# Minibinder mutations against a Lokiarchaeota Roadblock/LAMTOR2 protein

The target was a Roadblock/LAMTOR2 domain-containing protein from Candidatus Lokiarchaeota.

Target sequence: MPITLGQKIMKQLKNKSLTISQLSGILRKDEPSIRTTINRLKEKKLVSETGDFIDRYKIYKIADKSINAIFALNILMNIKGVKAVNLVTTEGIPVDTILPEGADPKNEMRYAAMTSAIVSLSERACRETKKGDLNLVLIEGQEGKLLVVGCGSEFVISLSLDDTISNEQLFTEYFKTIDIIRSTLVNLQED

Starting binder: SLSKKEKKIMEKLAKLFNKTSRKFFDLKQEIDDNDLDDDEIEEIEKEAEKLIEKFLKDADKILNS

Predicted starting complex, target first:
């Protein structure tokens, strides 16, 4: 699955505030395509304008919503036994992924695609069996777990857990932190 | 629907989270904005980790209020 132009733009804006002209040069993509994609990201509140200009070009930055999501993933990554975390929109747009040290960067796309597929199927299952909104999905493998949690109407978080974390630890020690994070992100998106 | 108490608690959590996330991002941005050596980067990473620890401690306090 190829990296989208939106993902490339988000990656650049995590590092530095940039104009459409600068993004066009860095990404080697025509300005109209960059502008169209920036407008979509603004509509989803993932990117915002700084209010400043360079040569009459607006300077864009990562929005507070995205900053909050990045912080959430870093908190979750600090949990012992968590090897990777991934945040995806409910439409399947990857927002951010944190991988273990030395991991292949291509795994970001694999985690995003996998998370999106799991969520789509699970939401349909909940709807068709009248179980309400998706709460969580736990996939237990022989060498660890994948935990996927809904984060309101806009986000889904997935955690890749190694085999050192028991279900008991997950649901007694760690889920409180996970629940705080998803509840806080839901509350913040009301603005 | 949330009770009045629950809504107040969530407002406190949201404010704490937003404030701390901004500080965390600004700290990480210092690494990208400056040509720091490995020791300076490590010091900033330690400060970023302290922000996470403090957030979790303060969040727990709010939830148990």
């Amino acid at each position: 699955m190829p990296i989208t132009l939106g993902q490339k733009i988000m990656k650049q804006l995590k590092n530095k505030s940039l104009t459409i002209s600068q993004l066009s040069g860095i990404l080697r993509k025509d300005e109209p395509s960059i502008r169209t994609t920036i407008n979509r990201l603004k509509e989803k509140k993932l990117v915002s304008e700084t209010g400043d200009f360079i040569d009459r070009y607006k300077i864009y930055k990562i929005a507070d919503k995205s900053i909050n999501a990045i912080f959430a993933l870093n908190i979750l990554m600090n949990i012992k036994g968590v090897k990777a975390v991934n945040l995806v929109t409910t439409e399947g747009i990857p927002v951010d992924t944190i991988l273990p040290e030395g991991a292949d960067p291509k795994n970001e796309m694999r985690y995003a695609a996998m998370t999106s597929a799991i969520v789509s199927l699970s939401e349909r299952a909940c709807r068709e069996t009248k179980k309400g909104d998706l709460n969580l999905v736990l996939i237990e493998g022989q060498e660890g777990k994948l935990l996927v949690v809904g984060c309101g109407s806009e986000f889904v978080i997935s955690l890749s857990l190694d085999d050192t974390i028991s279900n008991e630890q997950l649901f007694t020690e760690y889920f409180k932190t996970i629940d705080i994070i998803r509840s806080t992100l839901v509350n913040l998106q009301e603005d | 629907s949330l009770s009045k108490k629950e809504k107040k608690i969530m407002e406190k959590l949201a404010k704490l989270f937003n404030k701390t996330s901004r500080k965390f991002f600004d700290l990480k941005q210092e690494i990208d904005d400056n040509d720091l050596d490995d020791d300076e980067i490590e010091e900033i990473e330690k400060e970023a980790e302290k922000l996470i620890e403090k957030f979790l401690k303060d969040a727990d306090k709010i939830l148990n209020s």

All structures and binding effects here were model predictions, and experiments might show something different.

## The edges of the interface

With isoleucine in place of the binder's Leu13, predicted binding moved upward, and this design became the parent. Leucine had only grazed the target's Thr184, while isoleucine brushed Ile180 as well, and the binder's Ala14 gained contact with the target's Asn187. The branched side chain may have seated the first helix more snugly.

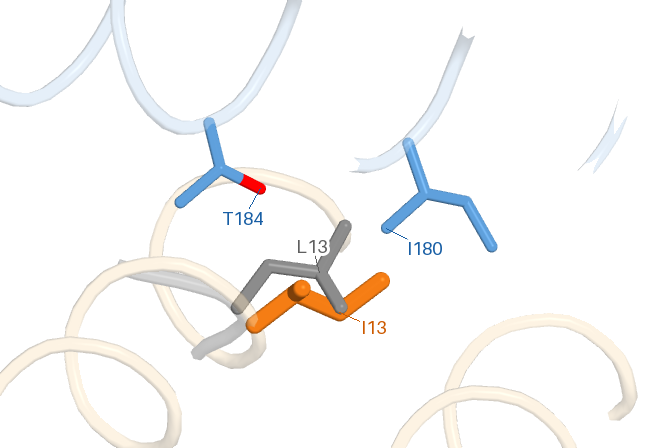
Isoleucine in place of Leu13 near target Ile180 and Thr184, with the old side chain gray, the new one orange and target residues blue. In every panel, a dashed line is a polar contact in that particular model; a bond that most other predictions lack is treated as absent in the text.

For aspartate in place of Glu49, the computed binding call was essentially unchanged, so the parent stayed. The shorter acid lost a faint contact with the target's Asn78, which apparently contributed little.

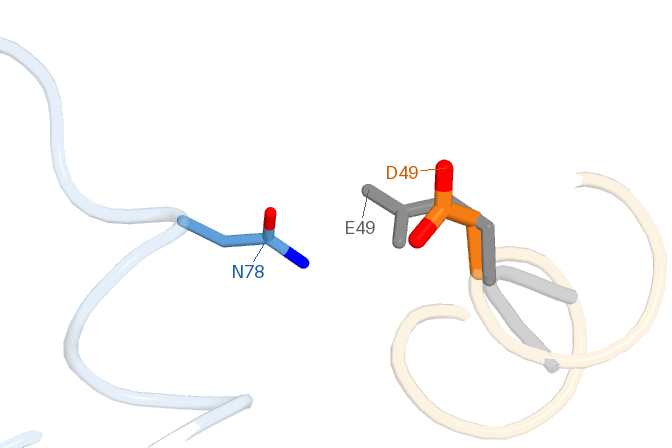
Aspartate in place of Glu49, with target Asn78.

With leucine in place of Arg22 and alanine in place of Leu63, predicted affinity came out about even, and neither was kept. Position 22 gave up a salt bridge to the target's Asp64, but escaped the like charge of Lys61 and settled against Ile67. Alanine lost touch with the target's Ile180. These changes were either minor or offset each other.

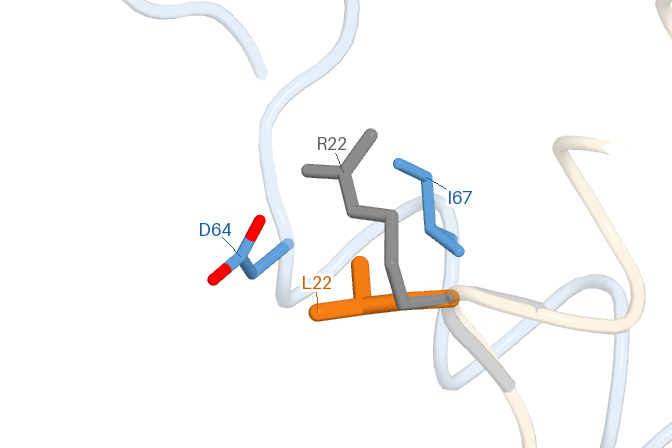
Leucine in place of Arg22, with target Asp64 and Ile67.

## Around the target's Phe71 and Lys176

For phenylalanine in place of Ser21 plus arginine in place of Glu49, expected affinity fell steeply, and the design was dropped. No reliable bound structure emerged. Serine had sat against the target's Phe71 and hydrogen-bonded to Asn68, so a ring may not have fitted there, though the arginine could also have been responsible.

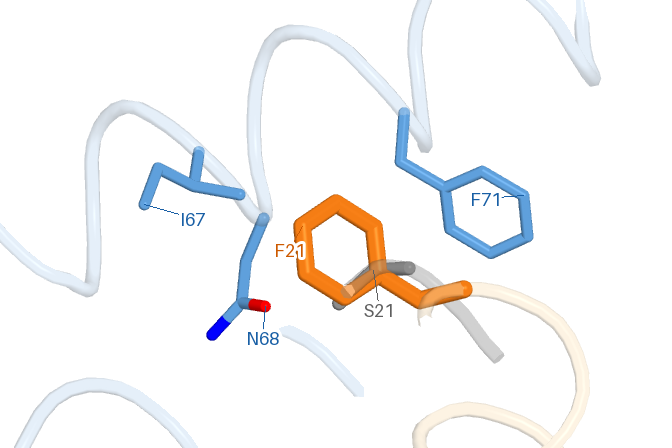
Phenylalanine in place of Ser21, with target Ile67, Asn68 and Phe71.

Alanine in place of Ser21 and methionine in place of Ile52 brought a gain in predicted affinity, making a new parent. Alanine gave up the hydrogen bond but still met the target's Phe71. Flexible methionine reached that same ring, leaving the target's Asn78 while keeping Asn74 and Ile75. A closer nonpolar fit around Phe71 was a plausible reason for the pair's effect.

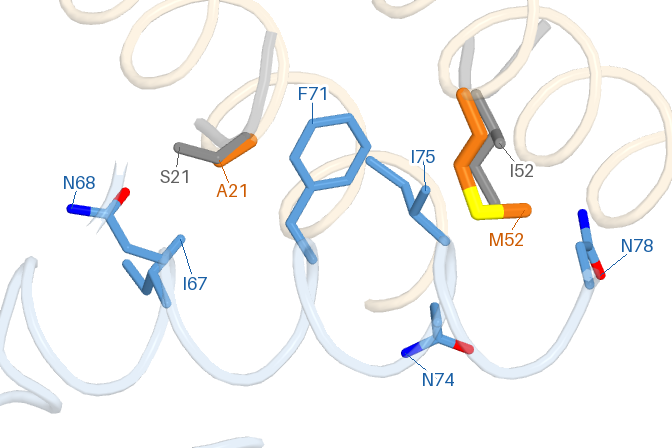
Methionine in place of Ile52 and alanine in place of Ser21, with target Asn68, Phe71, Asn74, Ile75 and Asn78.

Per the model, glutamate in place of Asp60 moved binding neither up nor down, and the parent stood. Both acids formed a salt bridge with the target's Lys176, and the longer one's added contact with that lysine made no evident difference.

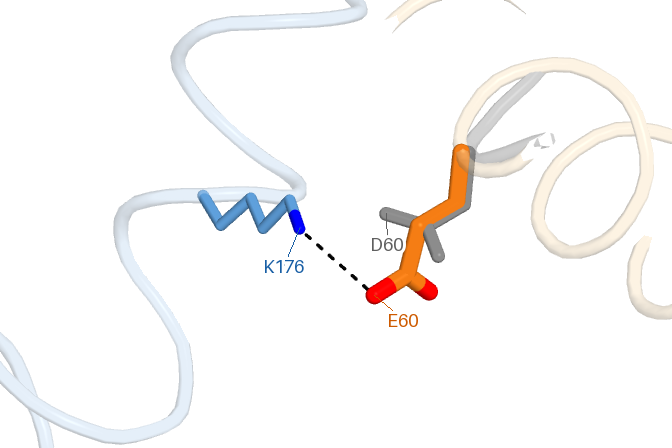
Glutamate in place of Asp60, with target Lys176.

For alanine in place of Arg22 and tyrosine in place of Phe55, the prediction was much weaker binding, so both were discarded. Alanine lost the salt bridge to the target's Asp64. Tyrosine kept the target's Phe71 and Ile75 and hydrogen-bonded to Thr184, but lost Ile180. Since that salt bridge had been dispensable earlier, I suspected the hydroxyl, which can be costly to bury among nonpolar groups.

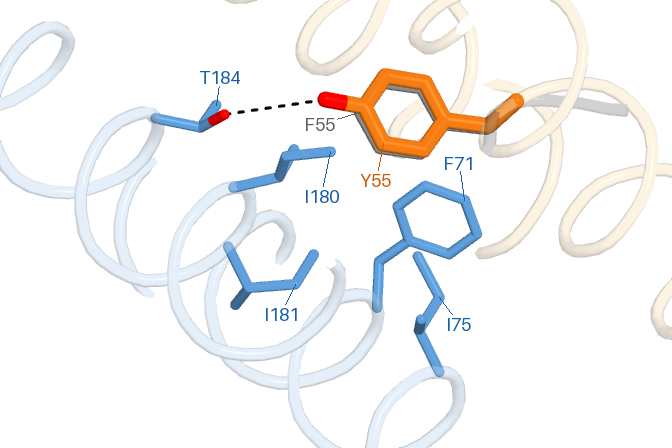
Tyrosine in place of Phe55, with target Phe71, Ile75, Ile180 and Thr184.

With glycine in place of Glu11, valine in place of Ala21 and methionine in place of Asp60, computed affinity came out far behind the parent, which was retained. Glycine lost a slight contact with the target's Asn187, and methionine lay against Lys176 and Ile180 without a salt bridge. Valine added the target's Ile67, while the binder's Phe17 slipped off the target's Ala72. Crowding, the missing charge or glycine's tendency to loosen helices could each have contributed.

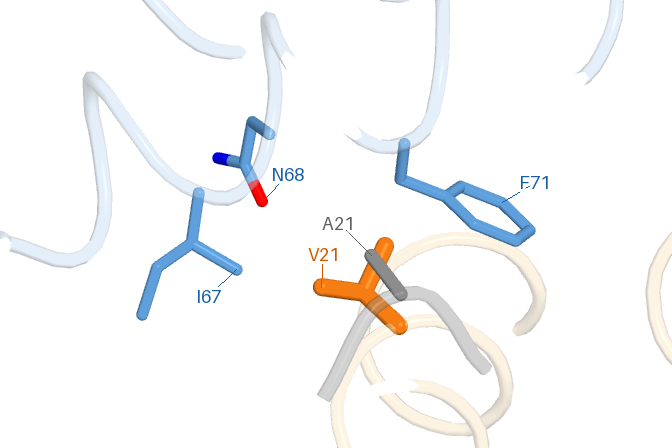
Valine in place of Ala21, with target Ile67, Asn68 and Phe71.

## Position 25 and the binder's second helix

For tyrosine in place of Phe25 and asparagine in place of Asp33, predicted affinity stayed level, leaving the parent as it was. Tyrosine kept the ring's contacts with the target's Ile62, Ile67 and Ile70, and exchanged packing against Lys14 for a hydrogen bond to its backbone. Asparagine, like aspartate, only skimmed the target's Asn15.

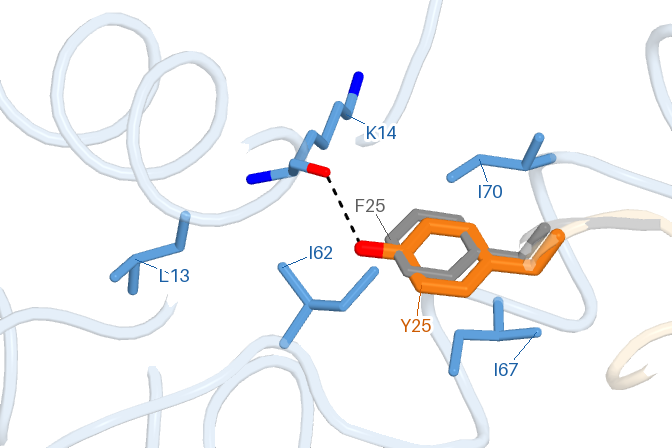
Tyrosine in place of Phe25, with target Lys14, Ile62, Ile67 and Ile70.

With alanine in place of Met10, tyrosine in place of Phe25 and isoleucine in place of Met52, modelled affinity was neither gained nor lost, and none was adopted. Alanine left the target's Ser183, and tyrosine repeated its backbone bond. Isoleucine now reached the target's Phe71 too, suggesting that methionine was not essential and that Ala21 may have mattered more in the earlier gain.

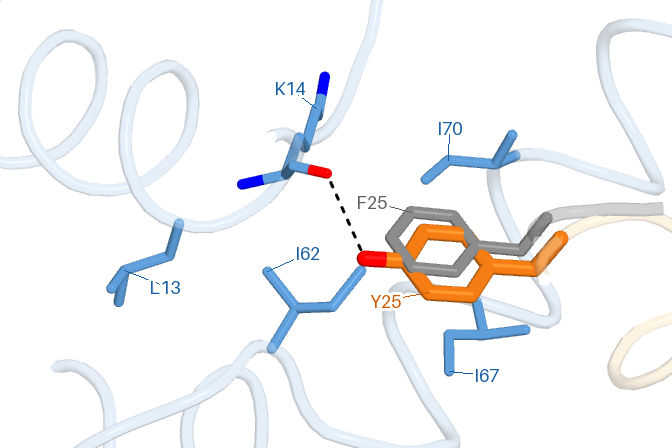
Tyrosine in place of Phe25 in this design, with target Lys14, Ile62, Ile67 and Ile70.

After glutamate in place of Asp60 and methionine in place of Leu63, the model's binding estimate hardly moved, and the parent remained. The salt bridge to the target's Lys176 and the nonpolar contact with Ile180 both survived these conservative mutations.

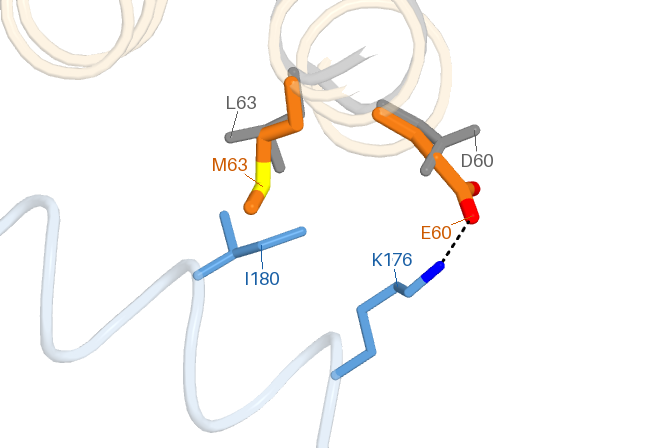
Glutamate in place of Asp60 and methionine in place of Leu63, with target Lys176 and Ile180.

Glutamine in place of Glu49 with histidine in place of Leu56 was predicted to weaken binding sharply and was set aside. Glutamine hydrogen-bonded to the target's Asn78, but histidine made only glancing contact with Ile75 and Thr177, where leucine had rested firmly. The binder's Phe25 also lost the target's Lys14 and Ile70. A polar ring probably suited leucine's site poorly.

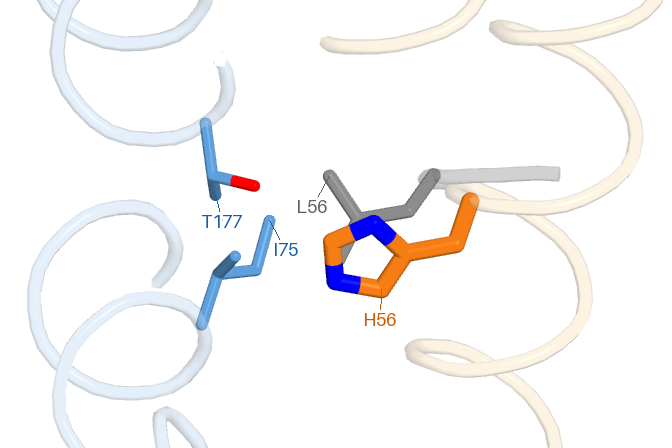
Histidine in place of Leu56, with target Ile75 and Thr177.

With arginine in place of Ala21 and tyrosine in place of Met52, expected affinity trailed the parent's by a wide margin, so neither went forward. The model could not place this binder reliably. Both original residues had touched the target's Phe71, and bulkier replacements may have crowded it.

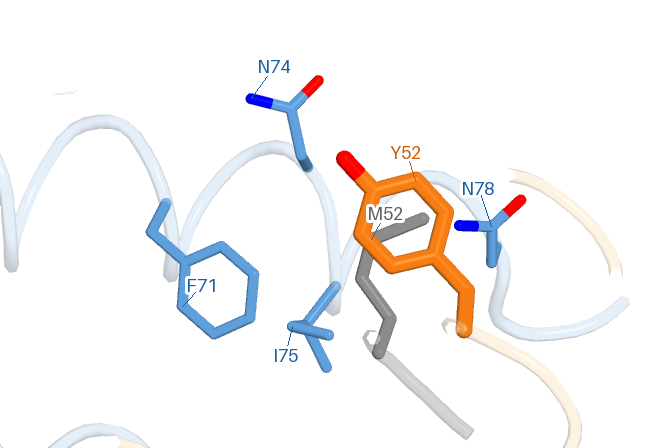
Tyrosine in place of Met52, with target Phe71, Asn74, Ile75 and Asn78.

## Along the binder's first helix

For tyrosine in place of Phe24, glutamate in place of Gln29 and serine in place of Leu56, predicted affinity fell a long way, and the parent was kept. With no trustworthy complex, only the old contacts offered clues. Phe24 had lain against the target's Phe71 and Asn74, and Gln29 had hydrogen-bonded to the backbone of Lys14 and Asn15. Glutamate lacks glutamine's donor group, and serine offers little of leucine's nonpolar surface.

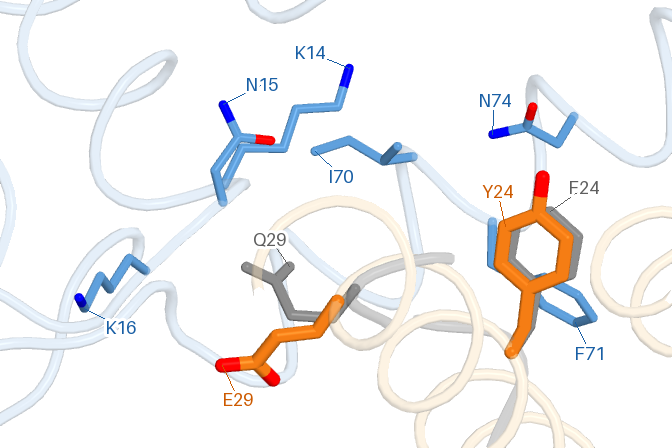
Tyrosine in place of Phe24 and glutamate in place of Gln29, with target Lys14, Asn15, Phe71 and Asn74.

Valine in place of Phe17 and isoleucine in place of Leu56 cost a great deal of computed affinity and were not retained. Phenylalanine had filled a pocket lined by the target's Asn68, Phe71, Ala72, Thr184, Leu185 and Leu188, whereas valine reached only Asn68 and Thr184. Isoleucine kept the target's Ile75 but traded Thr177 for Ile180. The underfilled pocket seemed the likelier cause, although every design that replaced Leu56 had fared poorly.

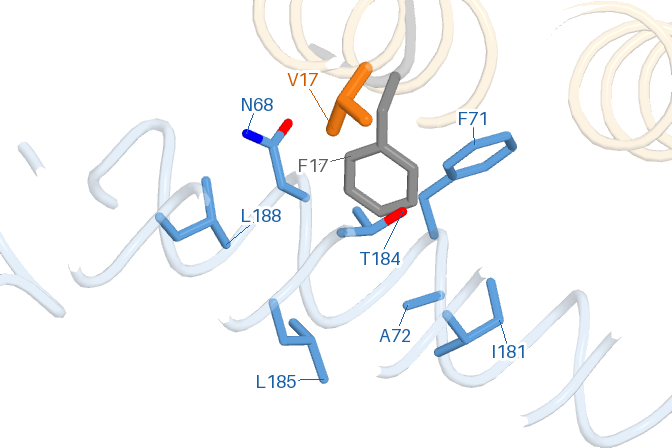
Valine in place of Phe17, with target Asn68, Phe71, Ala72, Thr184, Leu185 and Leu188.

With valine in place of Ala14, alanine in place of Asp32 and asparagine in place of Asp33, modelled binding moved upward, giving a new parent. Valine presented a larger nonpolar group to the same target residues, Asn187 and Leu188. Both aspartates had merely grazed the target's Asn15, but alanine now rested against it and asparagine hydrogen-bonded to its backbone. Asn33 had brought no gain in an earlier design, so it may have needed its new neighbor.

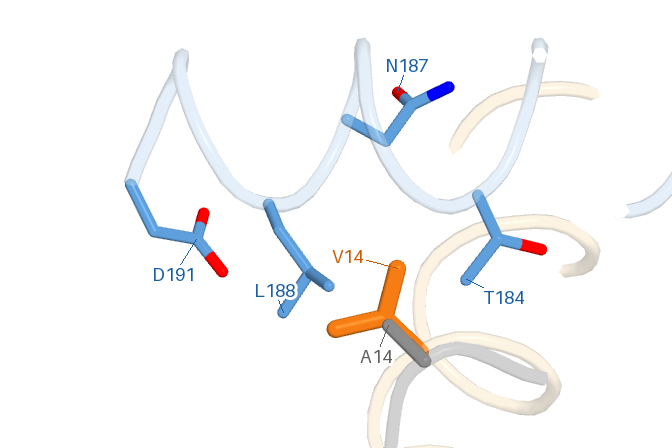
Valine in place of Ala14, with target Asn187 and Leu188.

For phenylalanine in place of Leu2, glutamate in place of Gln29 and serine in place of Ala32, the predicted call was weaker binding, and the parent held. Phenylalanine lost a marginal contact with the target's Asn187. Glutamate and serine only brushed the target's Asn15, and the hydrogen bonds from binder positions 29 and 33 to the target's backbone disappeared, which probably explained the decline.

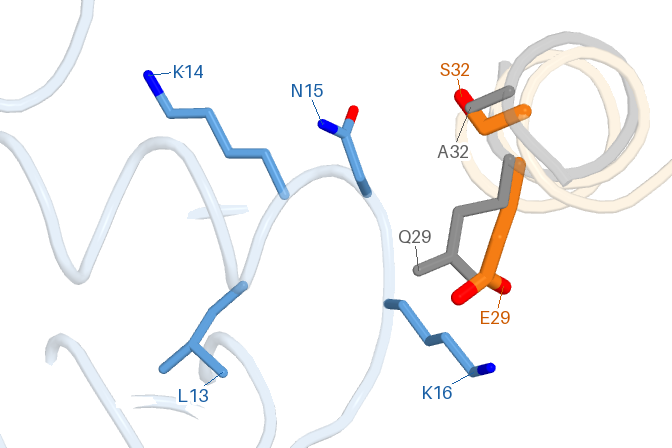
Glutamate in place of Gln29 and serine in place of Ala32, with target Lys14 and Asn15.

## What this target wants

The best design carried Ile13, Val14, Ala21, Ala32, Asn33 and Met52. It was predicted to bind far better than the starting binder, with a confidently modelled interface.

Final binder: SLSKKEKKIMEKIVKLFNKTARKFFDLKQEIANNDLDDDEIEEIEKEAEKLMEKFLKDADKILNS

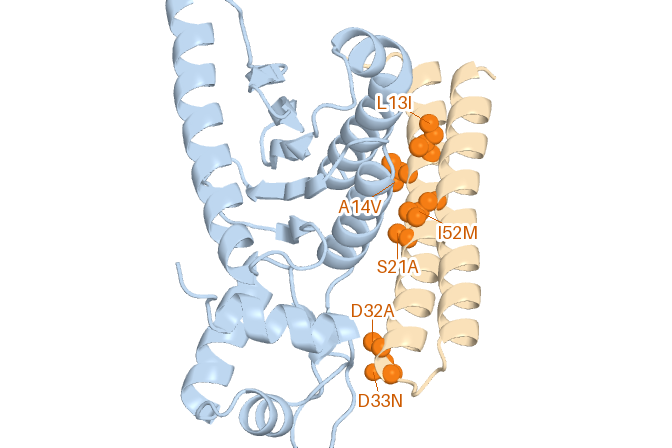
The final complex, with the target pale blue, the binder pale orange and side chains that differ from the start as orange spheres.

Most mutations came in groups, so single-position lessons remained inferences. The predictions favored a nonpolar core around the target's Phe71 and Ile75, built from the binder's Phe17, Phe24, Phe55 and Leu56, with small alanine at 21 and methionine or isoleucine at 52. Beside it, they favored branched nonpolar residues at 13 and 14 and either phenylalanine or tyrosine at 25.

At the edges, they favored an acid at binder position 60 for the target's Lys176, and neutral residues facing the target's Lys14 and Asn15: Ala32 for packing, with Gln29 and Asn33 as hydrogen-bond donors. They argued against bulk at 21, a small side chain at 17, glutamate at 29 and polar groups at 55 or 56, where even a new hydrogen bond did not rescue a design.